User: The target is a cytoplasmic protein from Pseudomonadota.

Target sequence: MKPIVWVGSSKDDLRRFPASARSQSGFQLDKVQRGEDPDDWKPMPTIGPGVREIRIREVAGAFRVIYVAQIGQALHVLHCFRKKTERTSLKDLQLARQRLREVMP

Starting minibinder sequence: HLSRRSRRRMRELMRKMQKIVRKVAAVFERAEELGGRGPEEIDRELDRLQEEFERYHRQYLRAAQ

Predicted structure:
């Protein structure tokens, strides 16, 4: 079972999700730790190779958890945020790209 | 068991997806070189590349079934 490495403020950001979104995010990350795919995810080539976005939809809104699991035998959570528009903002993409660079060898 | 035809198609789709990854890198390099052109142009190009990648990725997954 892969350990989670929380990059930057990603853990605190996830903890600030509304309770239902936080709980669902934890459930999906637990699946990834066991080597399973999340229920609803897409690849994120705009951030980097092997990077994925977990899609969490709850009554309180649309939430996203960006991770990569193919570096250092760990699950790196790069960025957790509430999605305000249909596309991921450049600010969120740039933050995740910077954090990916920090964990890449 | 994946057939020889399926494996060949999966490799072709992988090459297409890798090309998109290189295009994404080029977009970010151009943005830096141009001193930060308007975010909307960059956003639109990245969104288009993202969508194209997702289409190939779905085909890749289907070929693996």
């Amino acid at each position: 079972m892969k350990p989670i490495v929380w990059v930057g403020s990603s853990k605190d950001d996830l903890r600030r999700f509304p309770a239902s979104a936080r709980s669902q995010s934890g459930f999906q990350l637990d699946k990834v730790q066991r080597g399973e795919d999340p229920d609803d995810w897409k690849p994120m080539p705009t951030i980097g190779p092997g990077v994925r976005e977990i899609r969490i939809r709850e009554v309180a809104g649309a939430f996203r958890v960006i991770y990569v699991a193919q570096i250092g035998q760990a699950l790196h959570v790069l960025h957790c945020f509430r999605k305000k528009t249909e596309r991921t903002s450049l600010k969120d993409l740039q933050l995740a790209r910077q954090r990916l660079r920090e964990v890449m060898p | 068991h994946l057939s020889r035809r399926s494996r060949r198609r999966m490799r072709e789709l992988m090459r297409k997806m890798q090309k998109i990854v290189r295009k994404v890198a080029a977009v970010f390099e151009r943005a830096e070189e141009l001193g930060g052109r308007g975010p909307e142009e960059i956003d639109r190009e990245l969104d288009r590349l993202q969508e194209e990648f997702e289409r190939y990725h779905r085909q890749y997954l289907r070929a693996a079934q």

Expert: All structures and binding outcomes here are computed predictions rather than laboratory measurements.

User: What does Phe53Ile do to the starting binder?

Expert: Phe53, on the binder's second helix, rests against the target's Pro43 and Pro45. With isoleucine, predicted affinity decreases sharply, so the starting design remains the reference, the best so far. The variant has no reliable bound position from which to read contacts. A flat aromatic ring probably covers the two prolines better than a shorter, branched side chain.

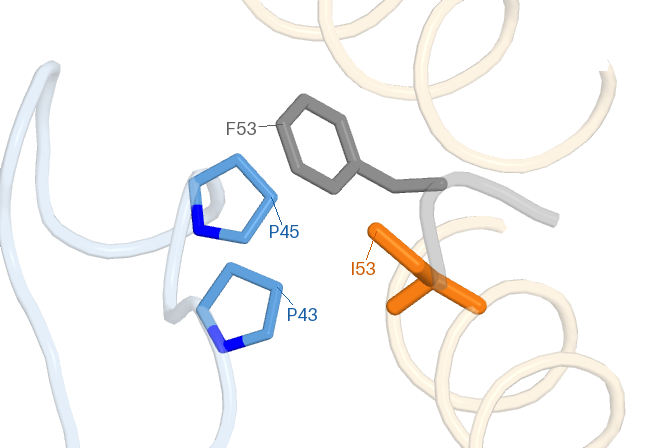
Phe53Ile, with the binder's old side chain in gray, its new one in orange, and target residues Pro43 and Pro45 in blue. Only one of the repeated predictions is pictured each time, with dashes for its possible hydrogen bonds; the text follows the consensus of the predictions, so the two can differ.

User: How about Phe28Leu, on the binder's first helix?

Expert: Phe28 touches the target's Leu90, Gln94 and Arg97, all helical residues. The mutation is predicted to weaken binding greatly and is not kept. The binder's placement becomes uncertain. Leucine is still hydrophobic, but may lack the breadth to span this patch.

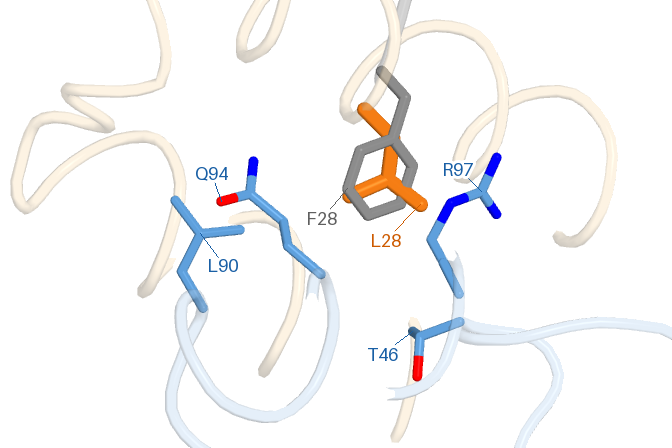
Phe28Leu beside the target's Thr46, Leu90, Gln94 and Arg97.

User: What happens with Ile42Ala?

Expert: Ile42, on the binder's second helix, leans on the target's Leu90. The modelled interface deteriorates, and the reference stands. New contacts cannot be assigned with confidence, but trimming the side chain to a methyl group likely removes hydrophobic cover from Leu90.

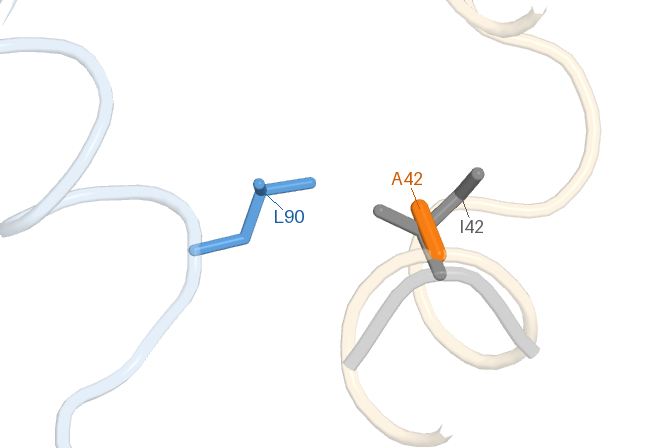
Ile42Ala next to the target's Leu90.

User: And Phe28Gly?

Expert: This replaces the binder ring that meets the target's Leu90, Gln94 and Arg97. Predicted affinity decreases steeply, so phenylalanine stays. No dependable pose emerges. Glycine offers no side chain for packing and tends to destabilize helices, and either effect could contribute.

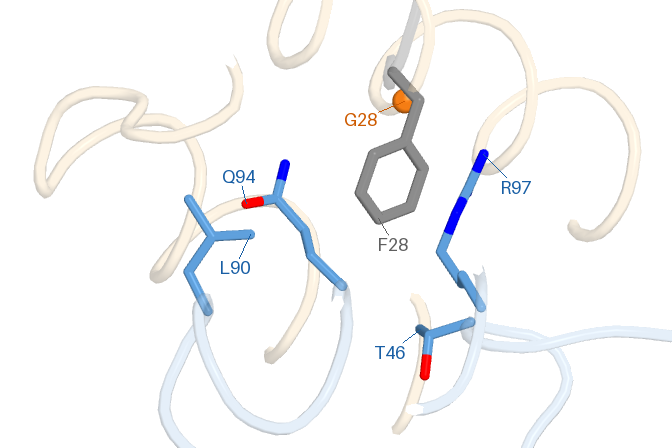
Phe28Gly with target residues Thr46, Leu90, Gln94 and Arg97.

User: What is predicted for Asp47Pro?

Expert: Asp47 lies within the binder's second helix, against Arg87 in a target loop. Proline is predicted to weaken binding and is set aside. How this design would sit is unclear. Proline lacks the backbone amide hydrogen that helical hydrogen bonding needs, so it may distort the helix, and it also removes a negative charge near the arginine.

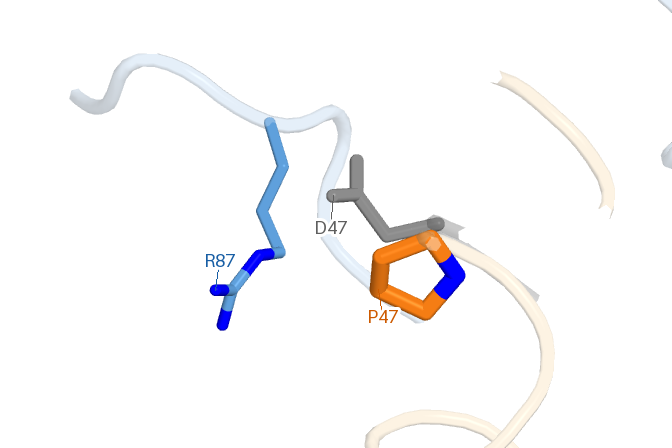
Asp47Pro laid onto the reference's pose, near the target's Arg87.

User: How does Gln50Asn compare with the reference?

Expert: Gln50, on the binder's second helix, hydrogen-bonds to the target's Pro43 backbone and to Thr46, while touching Pro45. The modelled interface deteriorates severely, so glutamine is retained. The variant cannot be placed reliably. Asparagine has the same amide on a chain one carbon shorter, which suggests that reach matters here.

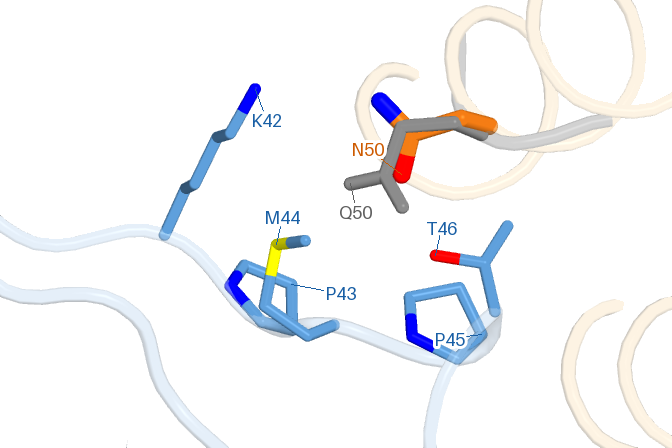
Asn50 from Gln50Asn overlaid on the reference's pose, with target residues Lys42 through Thr46.

User: What about Gln50Phe?

Expert: The same glutamine is replaced, with its contacts to the target's Pro43, Pro45 and Thr46. There is a large decrease in predicted affinity, and the design is dropped. Its bound arrangement is unresolved, but a phenyl ring cannot make the amide's hydrogen bonds and may be too bulky for the site.

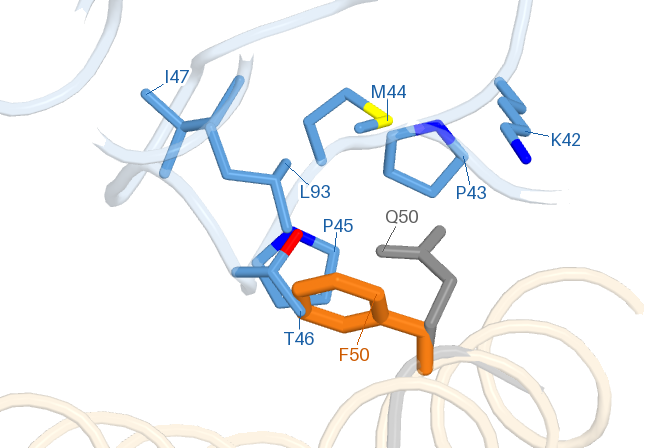
Gln50Phe laid onto the reference's pose, among target residues including Pro43, Pro45, Thr46 and Leu93.

User: What does Leu46Trp do?

Expert: The binder's Leu46, on the second helix, sits against the target's Thr46. Tryptophan is predicted to weaken binding substantially, leaving the reference as it is. There is no trustworthy pose to inspect, though the large indole plausibly crowds a space that accommodates leucine.

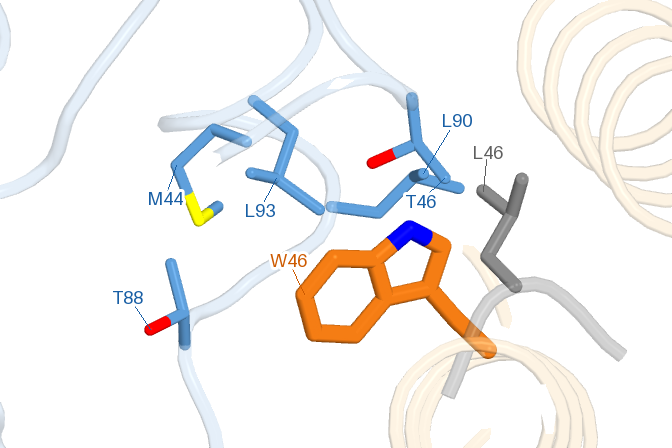
Leu46Trp with the target's Met44, Thr46, Thr88, Leu90 and Leu93.

User: And Val24Ile?

Expert: Val24, on the binder's first helix, also contacts the target's Thr46. Predicted affinity increases greatly, and this design becomes the reference. Ile24 keeps the Thr46 contact and reaches the target's Pro45 as well. The extra carbon probably fills a gap against this loop while preserving valine's branched shape.

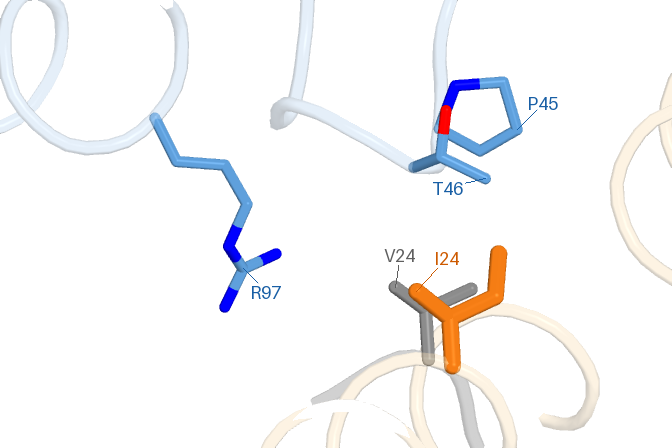
Val24Ile near the target's Pro45, Thr46 and Arg97.

User: With Ile24 in place, what does Val21Ile do?

Expert: Val21, about a turn earlier on the binder's first helix, only grazes the target's Pro45. The modelled interface is essentially unchanged, so valine stays. Ile21 likewise just brushes Pro45. This position seems too peripheral for an added carbon to make useful contact.

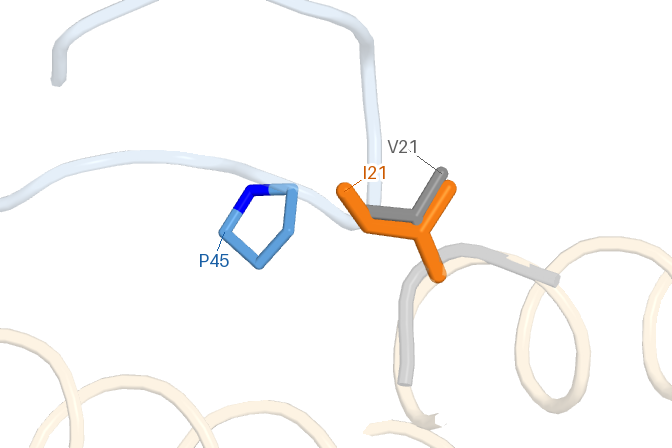
Val21Ile beside the target's Pro45.

User: How does Phe53Tyr fare?

Expert: The binder's Phe53 still lies across the target's Pro43 and Pro45. Tyrosine is predicted to strengthen binding and joins Ile24 in the reference. Tyr53 touches the same prolines. Elsewhere, the binder's Asp43 gains contact with the target's Leu90, while its Phe28 loses a contact with the target's Leu93 that the previous reference has.

Together with Phe53Ile, this suggests that the prolines favor an aromatic face. No hydrogen bond to the target appears for the hydroxyl, so the local contacts do not explain tyrosine's advantage.

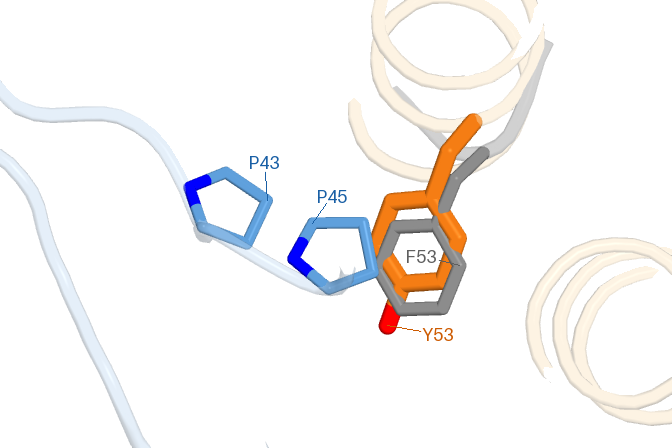
Phe53Tyr with the target's Pro43 and Pro45.

User: What about Asp43Glu in the binder?

Expert: Asp43, on the second helix, touches the target's Leu90 and hydrogen-bonds to its backbone. The modelled interface improves, so the reference now carries Val24Ile+Asp43Glu+Phe53Tyr. Glu43 keeps both interactions and also meets the target's Ser89. The binder's Phe28 regains the target's Leu93, and its Arg44 comes against the target's Arg87, despite their like charges. The longer side chain may let the binder settle more fully against this loop.

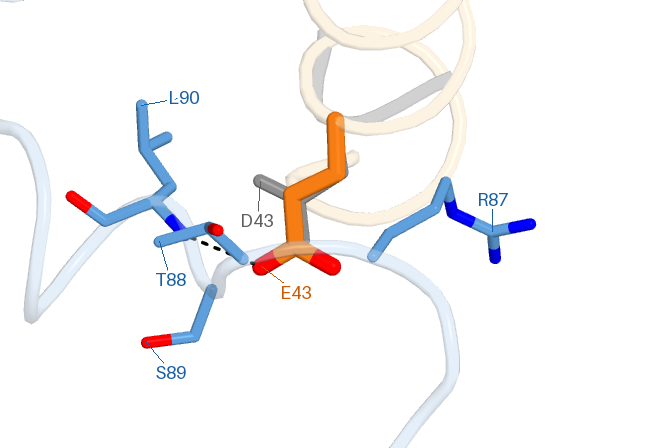
Asp43Glu alongside the target's Arg87, Thr88, Ser89 and Leu90.

User: What does Phe28Leu do in this reference?

Expert: The binder's Phe28 now contacts the target's Thr46, Leu90, Leu93 and Arg97. Predicted affinity decreases, and the mutation is not carried forward. Leu28 retains only Arg97, and the binder's Gln50 loses its hydrogen bond to Thr46. The ring apparently bridges the target's loop and helix in a way that leucine cannot.

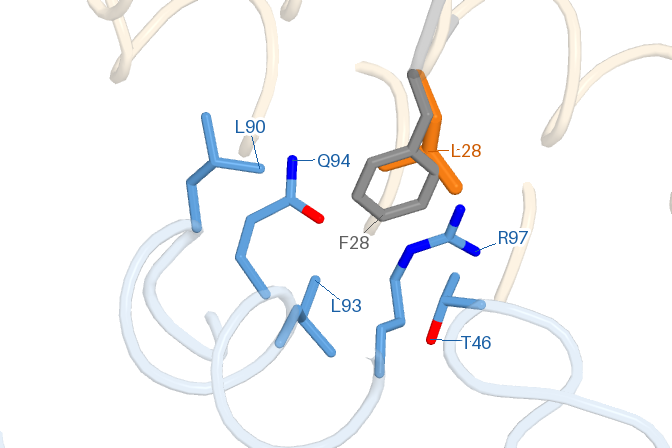
Phe28Leu among the target's Thr46, Leu90, Leu93, Gln94 and Arg97.

User: How about Glu54Asn?

Expert: Glu54, on the binder's second helix, lies against the target's Lys42 and forms a salt bridge with it. Predicted affinity stays about level, and the reference keeps glutamate. Asn54 touches the target's Pro43 instead. The binder's Gln50 loses its hydrogen bond to the Pro43 backbone but gains packing against the target's Met44 and Thr46. Either the lost interactions contribute little, or the new contacts may compensate for them.

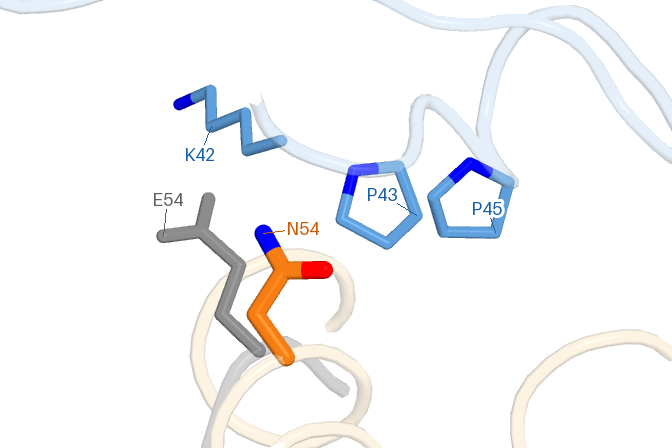
Glu54Asn with the target's Lys42, Pro43 and Pro45.

User: What happens with Phe28Glu?

Expert: In the reference, this binder ring sits among the target's Thr46, Leu90, Leu93 and Arg97. Glutamate is predicted to weaken binding drastically, so Phe28 remains. The prediction settles on no reliable arrangement. Although glutamate could in principle pair with Arg97, losing the ring and placing a charge beside two leucines probably costs much more.

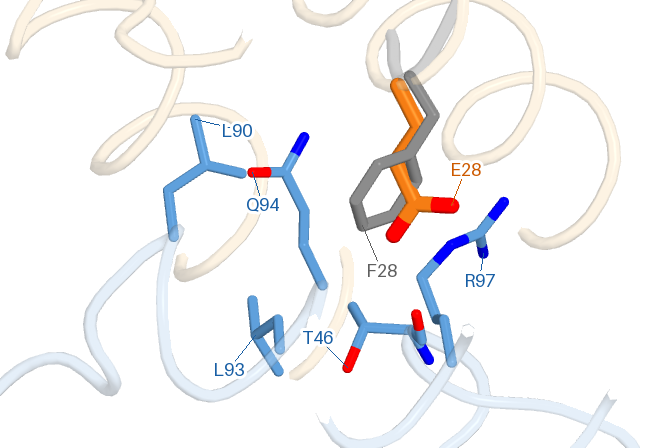
Phe28Glu laid onto the reference's pose, with the target's Thr46, Leu90, Leu93, Gln94 and Arg97.

User: And Gln50Val?

Expert: The binder's Gln50 hydrogen-bonds to the target's Pro43 backbone and Thr46, and rests on Pro45. With valine the modelled interface deteriorates greatly, and the reference holds. Val50 makes only glancing contact with Thr46. The binder's Leu46 also loses that threonine, and its Arg44 parts from the target's Arg87. Valine has neither glutamine's length nor its amide, and all the replacements at this position are consistent with a need for both.

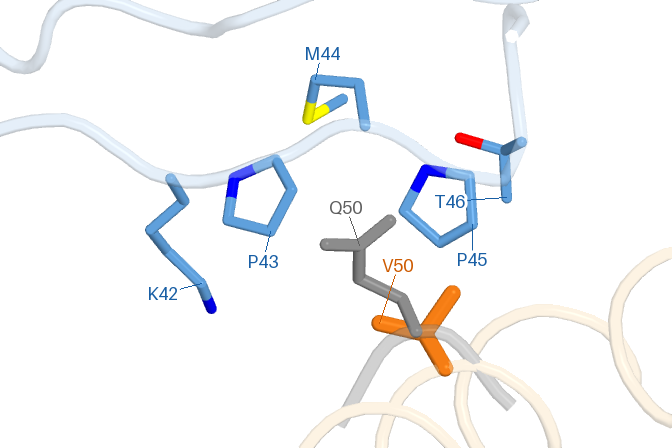
Gln50Val beside target residues Lys42 through Thr46.

User: Which design comes out best overall?

Expert: It is Val24Ile+Asp43Glu+Phe53Tyr, with a confidently modelled interface and a predicted affinity far above that of the start.

Its sequence: HLSRRSRRRMRELMRKMQKIVRKIAAVFERAEELGGRGPEEIERELDRLQEEYERYHRQYLRAAQ

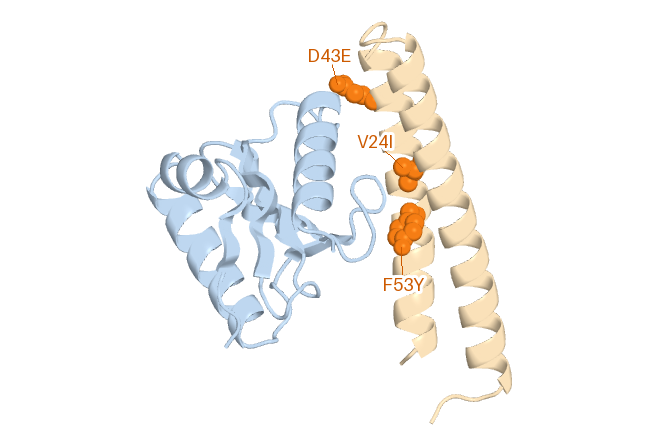
The whole complex, with the target in pale blue, the binder in pale orange, and the side chains changed by Val24Ile+Asp43Glu+Phe53Tyr as orange spheres.

User: What does this target want from a binder?

Expert: The predictions favor a binder that covers two neighboring patches. Against the target's stretch from Pro43 to Thr46, they favor an aromatic ring at binder position 53, preferably tyrosine, a glutamine at 50 for hydrogen bonding, and moderately sized hydrophobic side chains, with isoleucine at 24 and leucine at 46.

Around the target's Leu90, they favor isoleucine at binder position 42 for packing and glutamate at 43 to engage the loop backbone. Phenylalanine at 28 links the two patches. Binder positions 21 and 54 each tolerate the one mutation examined, while the binder's His57 touches the target's Trp41 and Pro43 but is untested.

The predictions argue against shrinking or charging the binder's Phe28, trimming Ile42, giving up the ring at 53, or swapping Gln50 for a shorter or nonpolar residue. They also disfavor tryptophan's bulk at 46 and a proline within the helix at 47.